Interviewer: The target is a DUF4440 domain-containing protein from Shewanella.

Target sequence: MRQTIIELELALLSPEVRCDANVLDELIHADFLEVGATGMSFGKPEVLARLPKEKPPAFKISDMQYRLLSENLAQLNYRACFKPVNEVDKRYSLRTSLWKCDGGRWQMIYHQGTPCAPFF

Starting minibinder: GLTQKELEELVENVEKEAKEKGITKEQFYDALAILSAEEEDFSDLSEEQLKYVKDVYEILKENNAFRYFFGDL

Predicted structure:
């Protein structure tokens, strides 16, 4: 369970999955919500419009923490570092994701990044 | 560079202006994603709409402000 959910998160951050709209559609829950660093909200249509077309960032992930909140709801917390396209400086954030199991399929239903100071 | 407040005002102005020009939120995100990938295959935008999105793209690029229109995922 833990390893499966962590692998799904890492896959969603990978270039291979992000460029494949069919795989994204399978991994993102219909009720998906993301709250961005500026307070803007994004749903599944915005994610499917953006991810396959953008240049994939190279995420560096550390300090992965897993919590099974119920038999069908898992939470991930981790640290992420990446350099946005067309920017000079790396960005650091603390991430929260929720994964929900419906009909034996795990899908991301929530994601939020909180900007933070650089870390090692 | 722009302050956090100036960036927030930019976002509010862009949302208002895009709506006035008939650009949907989805169209705007799609065009920004295409531009950030250095591609040119734009969808159903008029020349005026595309020029506007390109002008916004350059402002966001100069100010490292893409996160206001791209989530963290």
């Amino acid at each position: 369970m833990r390893q499966t959910i962590i692998e799904l998160e890492l896959a969603l951050l990978s270039p291979e999955v992000r460029c494949d709209a069919n795989v994204l559609d399978e991994l993102i829950h219909a009720d998906f919500l993301e709250v961005g660093a500026t307070g803007m909200s994004f749903g599944k249509p915005e994610v499917l419009a953006r991810l396959p077309k953008e240049k994939p960032p190279a995420f560096k992930i550390s300090d992965m923490q897993y919590r099974l909140l119920s038999e069908n709801l898992a939470q991930l917390n981790y640290r992420a570092c990446f350099k946005p396209v067309n920017e000079v400086d790396k960005r650091y954030s603390l991430r929260t994701s929720l994964w929900k199991c419906d009909g034996g399929r795990w899908q991301m239903i929530y994601h939020q990044g909180t900007p933070c100071a650089p870390f090692f | 560079g722009l302050t956090q407040k100036e960036l927030e005002e930019l976002v509010e102005n862009v949302e208002k202006e895009a709506k006035e020009k008939g650009i949907t939120k989805e169209q705007f995100y799609d065009a920004l994603a295409i531009l950030s990938a250095e591609e040119e295959d734009f969808s159903d935008l008029s020349e005026e709409q595309l020029k506007y999105v390109k002008d916004v793209y350059e402002i966001l690029k100069e100010n490292n402000a893409f996160r206001y229109f791209f989530g963290d995922l």

All structures and binding effects here are computed, not measured.

What does V11→A, in the binder's first helix, do to the strength of the complex?

Designer: It is predicted to strengthen it. The starting design has no reliable placement, whereas this one docks with A11 against target M40. A smaller side chain may let the helix sit closer. This becomes the parent, the design that changes are made on and compared with.

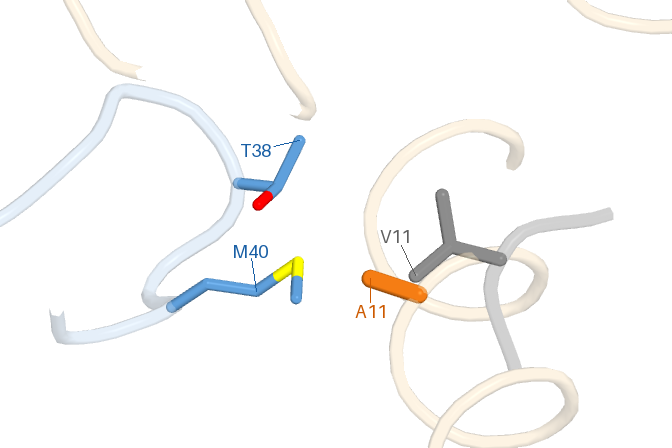
V11→A near target T38 and M40, with the old side chain gray, the new one orange and target residues blue. Throughout, dashed lines are the polar contacts of just the one model drawn; the text follows the consensus of the predictions, so the two can differ.

Interviewer: Does R67→K, in helix 4, disrupt association with the target?

Designer: Yes, predicted association is disrupted. R67 forms a salt bridge with target E54 and rests against F82, P84 and R91, despite nearby positive charges. With lysine, no dependable pose emerges. This parent's arrangement may rely on arginine's longer reach and flat charged group.

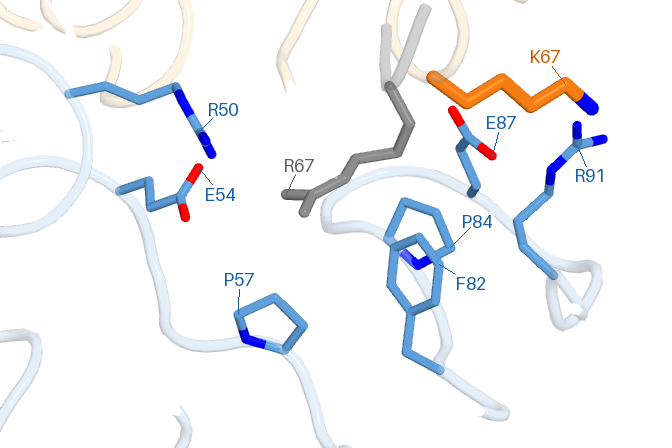
R67→K among target E54, F82, P84 and R91.

Interviewer: What verdict would you give L10→M/E15→D/F70→Y?

Designer: Unfavourable; computed binding goes down. L10 and E15 in helix 1 have no consistent target contact, while loop residue F70 lies against target R50 and hydrogen-bonds to it through its backbone. The variant's placement is uncertain, and no single change can be blamed.

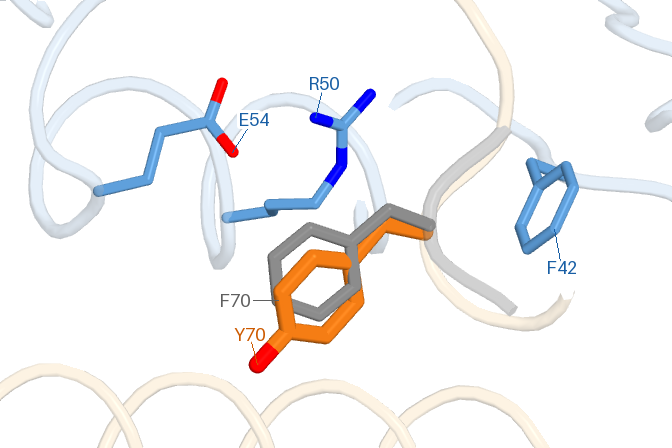
F70→Y near target F42, R50 and E54.

Interviewer: Before I put L7→F on the order sheet, does it hurt binding?

Designer: Yes, binding is expected to suffer. L7 in helix 1 only grazes target T38, and the phenylalanine version finds no clear pose. The rigid ring may fit poorly, but such a light contact explains little.

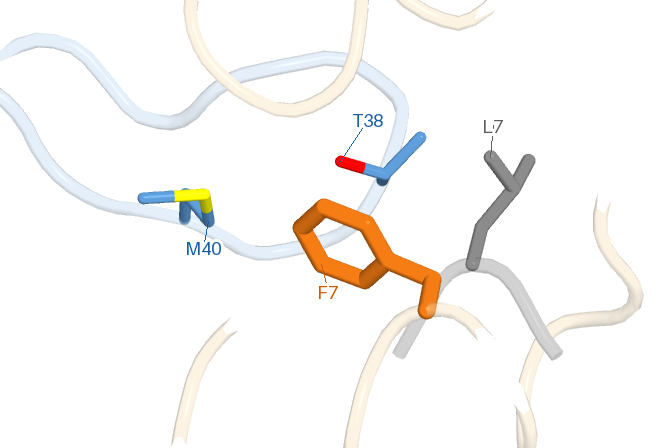
L7→F beside target T38 and M40.

Interviewer: What does E26→D, in helix 2, do to the complex?

Designer: It weakens the modelled complex. E26 brushes target P45, E46 and A49. The shorter aspartate holds its negative charge near that E46, which suggests repulsion. Binder A33 also loses contact with target E54, and binder Y68 loses its hydrogen bond to target R91.

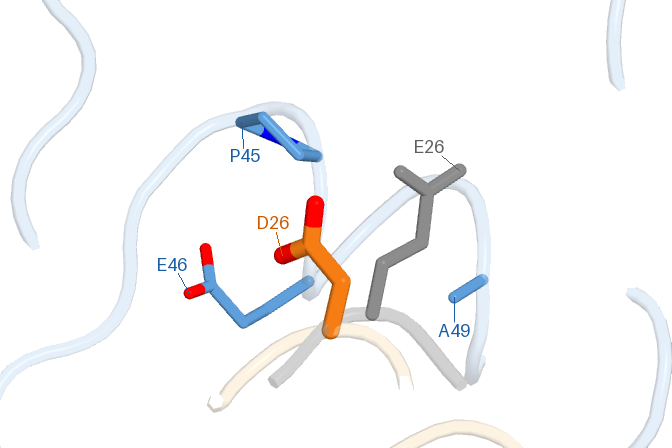
E26→D near target P45, E46 and A49.

Interviewer: Does Q4→I/A37→R/F66→K disrupt association?

Designer: Yes, according to the prediction. In the parent, Q4 hydrogen-bonds to the backbone of target A37, the binder's own A37 touches target E54, and F66's backbone bonds to target E87. The variant has no reliable placement. Isoleucine cannot make glutamine's hydrogen bond, though either new positive charge could also be responsible.

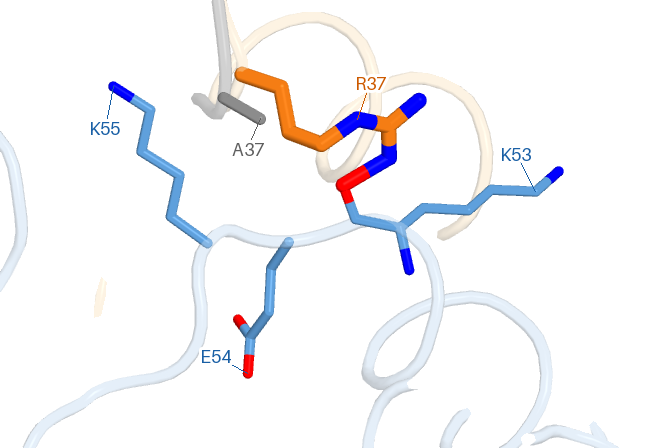
Binder A37→R near target K53, E54 and K55.

Interviewer: What is your verdict on S36→M, in helix 2?

Designer: Unfavourable; predicted binding falls. S36's backbone hydrogen-bonds to target N86. Methionine instead lies against target A49, R50 and K53, while binder A33 loses target R50 and E54, and binder N64 loses its bond to target R91. The new packing seems to cost more than it returns.

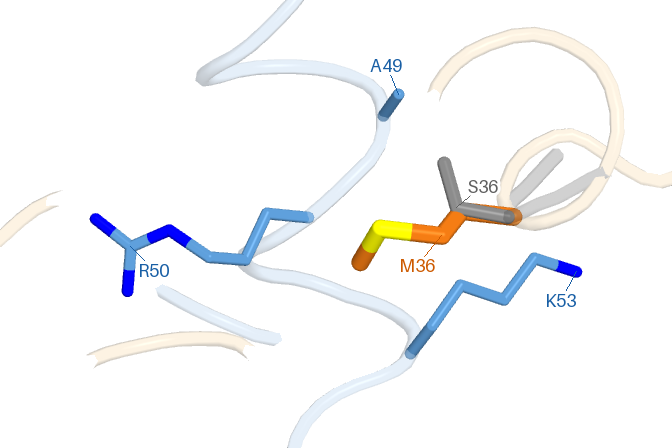
S36→M near target A49, R50 and K53, with the old binder laid onto the new pose.

Interviewer: If I order Y29→E, also in helix 2, will binding suffer?

Designer: Yes, badly, in the prediction. Y29 sits against target M40, F42 and E46, and with glutamate the docking becomes uncertain. The likely trouble is removing a ring from a largely hydrophobic patch while putting one acid beside another.

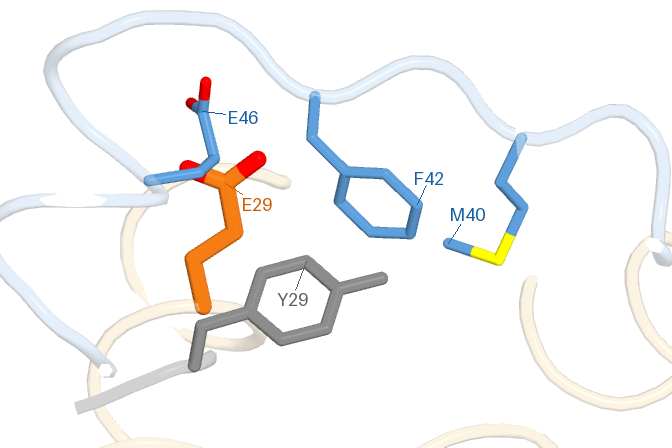
Y29→E near target M40, F42 and E46, with the variant laid onto the parent's pose.

Interviewer: How does E8→G/Y29→F/L35→K affect the strength of the complex?

Designer: It is predicted to weaken it greatly. In the parent, E8 touches target T38, Y29 covers that same patch, and L35 has no regular target partner. The variant has no convincing pose. Phenylalanine keeps the ring, glycine can destabilize a helix, and lysine might disturb the fold, so this doesn't show that Y29's hydroxyl matters.

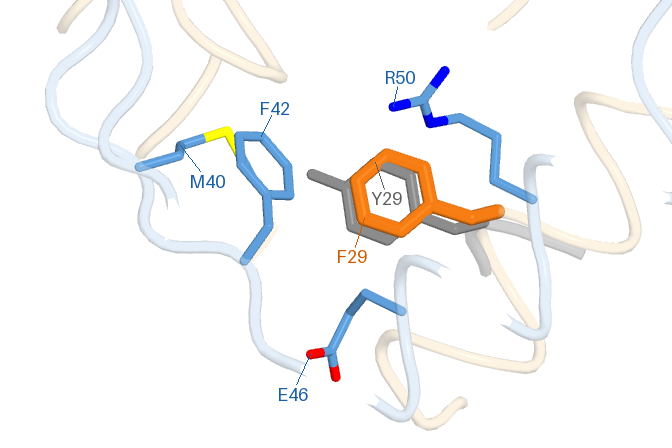
Y29→F near target M40, F42, E46 and R50, with the variant laid onto the parent's pose.

Interviewer: Does D72→N, in the binder's tail, disrupt association?

Designer: Yes, modelled association is disrupted. D72 rests on target R95 and G113, and its backbone bonds to target E34 and R95. Removing a negative charge near that E34 sounds helpful, yet asparagine leaves the pose unresolved. Perhaps attraction to the arginine outweighs the repulsion.

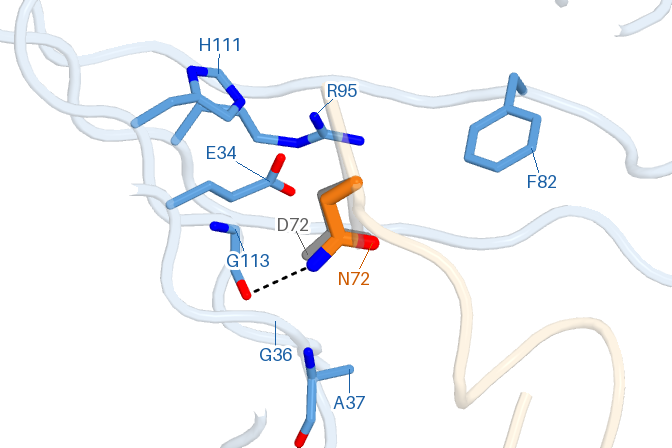
D72→N among target E34, R95, H111 and G113.

Interviewer: What verdict does the loop change N64→S get?

Designer: Neutral; predicted binding is about flat, so the parent stays. N64's backbone bonds to target R91, whereas serine makes no lasting contact. The binder shifts, bringing its F28 onto target M40 as its A11 leaves, among other exchanges. Gains and losses apparently cancel.

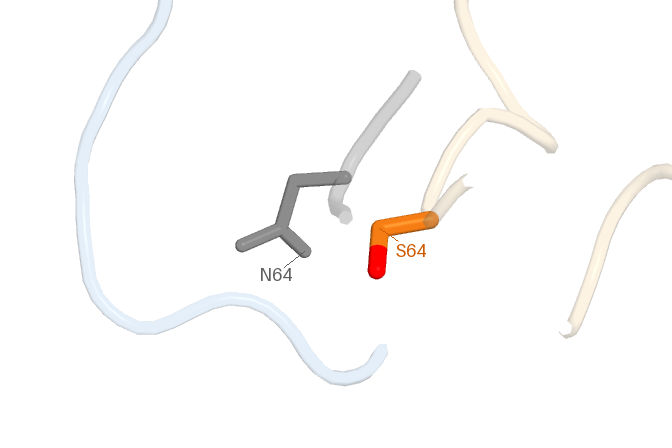
N64→S, with the old binder laid onto the new pose and no target residue close enough to draw.

Interviewer: Before L73→A goes on the order sheet, does it hurt binding?

Designer: Yes, computed binding suffers severely. This terminal leucine nestles among target L12, F32, V47, M108 and H111, while its backbone bonds to target R18, E34 and R50. Alanine gives no trustworthy pose, probably because a methyl group cannot fill that mostly hydrophobic pocket.

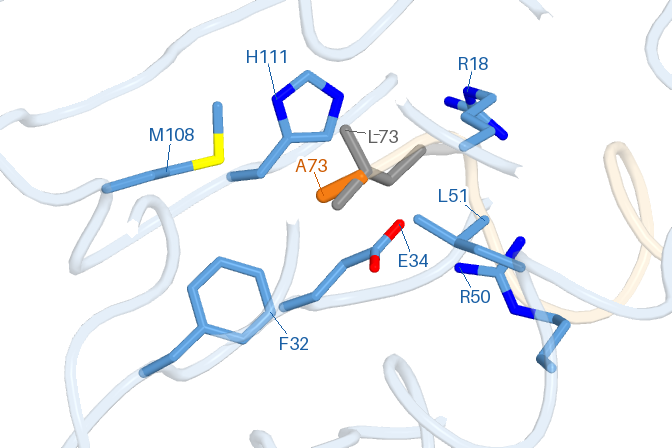
L73→A among target R18, F32, E34, R50, M108 and H111.

Interviewer: What does A33→Y/F69→Y/L73→R do to the complex?

Designer: It weakens the predicted complex sharply. The parent's A33 meets target R50, K53 and E54, its F69 meets target M40, and its L73 fills the pocket. The variant cannot be placed reliably. A charge in that pocket is a plausible culprit, given the alanine result, but either tyrosine may contribute.

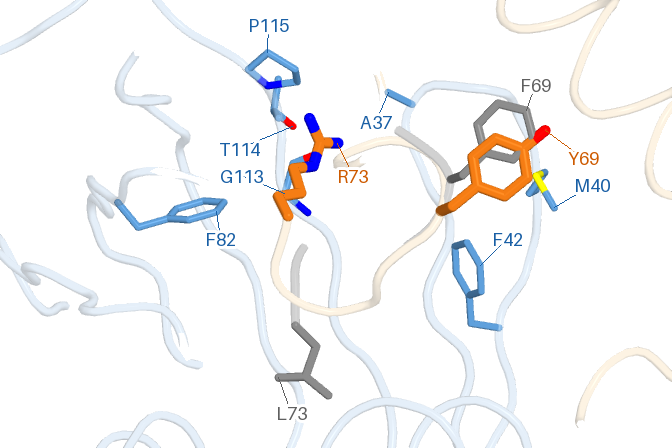
L73→R and F69→Y with target M40, F42, F82 and P115, the variant laid onto the parent's pose.

Interviewer: Does G71→D disrupt association?

Designer: Yes, predicted association is heavily disrupted. G71 in the tail skims target E34, F42 and R50, and aspartate leaves no clear docking. The tail may need glycine's small size or backbone freedom, and the target's E34 could repel the added acid.

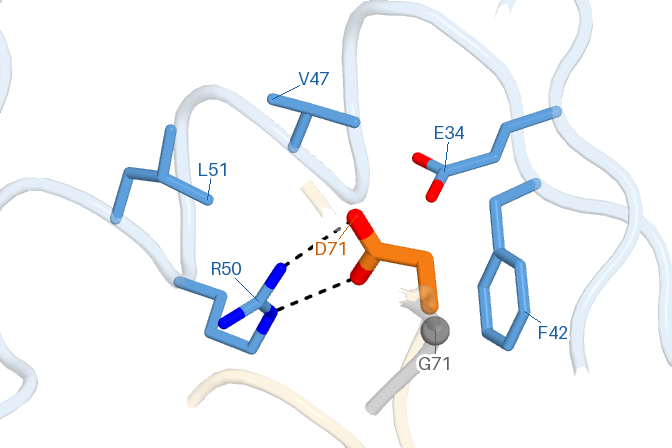
G71→D near target E34, F42 and R50.

Interviewer: Your verdict on K25→E, in helix 2?

Designer: Unfavourable; expected binding goes down. K25 hydrogen-bonds to the backbone of target S41 and lies along target E46. Glutamate cannot donate that bond and would face a like charge, which may explain why the pose becomes uncertain.

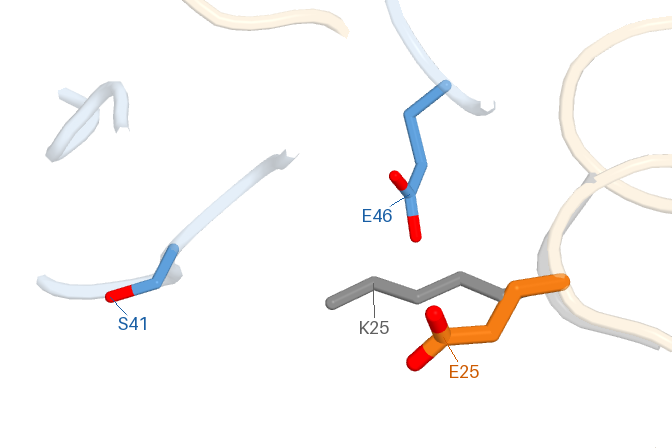
K25→E beside target S41 and E46.

Interviewer: Before I order A18→L/A33→P/F70→Y, does it hurt binding?

Designer: No, it is predicted to help, and it joins V11→A in the new parent. Position 18 in helix 1 has no stable target contact either way. P33 in helix 2 touches target A49 instead of R50, K53 and E54, while Y70 keeps phenylalanine's contacts with target R50.

Elsewhere, binder F28 replaces A11 on target M40, and binder Y29 replaces K25 in bonding to target S41. None of the changes can take sole credit, and F70→Y also appeared in a losing trial.

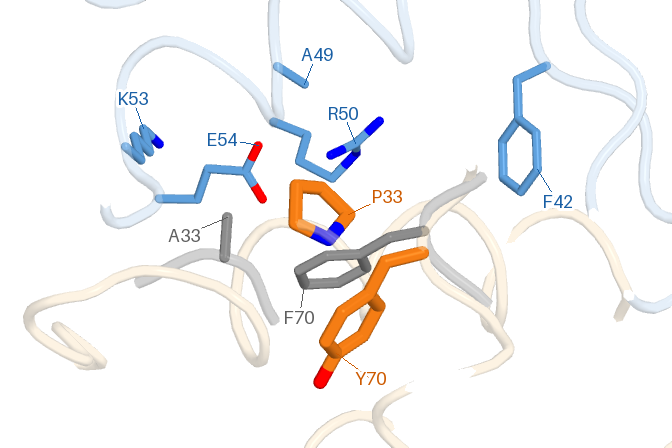
A33→P and F70→Y near target F42, A49, R50, K53 and E54.

Interviewer: What does R67→K do to the strength of the complex on this parent?

Designer: It strengthens the modelled complex greatly, and is kept. Here R67 only leans on target R91, with no salt bridge to lose. K67 bonds to that residue through its backbone, and the binder shifts. Its E15 reaches target M40 and its K25 regains target S41 and E46, though some contacts go, including P33's with target A49.

The same change hurt earlier, so its effect depends on the surrounding sequence. The benefit probably comes from the overall repositioning.

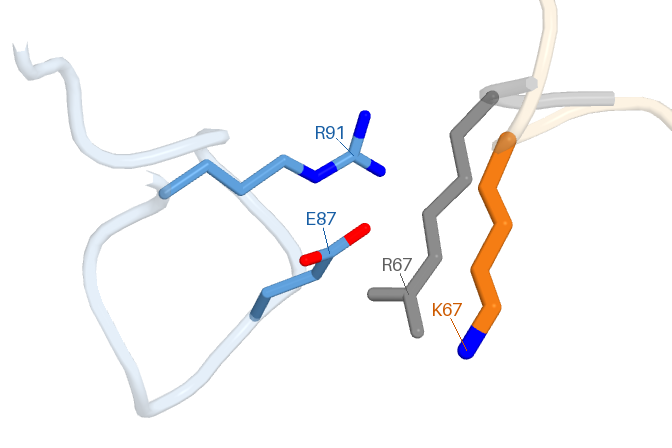
R67→K near target E87 and R91.

Interviewer: Which design is best overall?

Designer: The one carrying V11→A/A18→L/A33→P/R67→K/F70→Y. It is predicted to bind far better than the start, with a confidently modelled interface.

Final sequence: GLTQKELEELAENVEKELKEKGITKEQFYDALPILSAEEEDFSDLSEEQLKYVKDVYEILKENNAFKYFYGDL

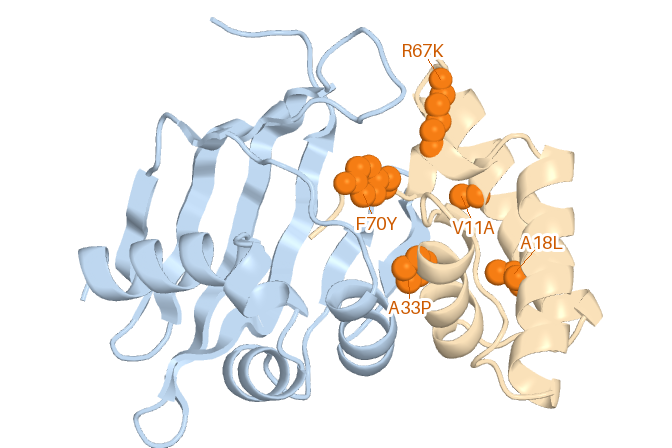
The final complex, with the target pale blue, the binder pale orange and side chains that differ from the start as orange spheres.

Interviewer: What does this target want from a binder?

Designer: The predictions favour a tail ending in a large hydrophobic residue, with L73 against target F32, M108 and H111 and its backbone bonded to target R18, E34 and R50. Just before it, they prefer glycine at 71 and aspartate at 72. The ring of binder Y70 lies against target E54, P57 and F82.

They also favour covering target M40 with the aromatic F28, Y29 and F69, with a small residue at 11 beside target T38. Polar contacts complete the interface: binder K25 meets target S41 and E46, and binder D30 forms a salt bridge with target K53. Lysine at 67 is favoured only in the design that also carries L18, P33 and Y70.

They argue against shrinking L73, putting acids at 25, 29 or 71, shortening E26, neutralizing D72, or adding bulk at 7 or 36.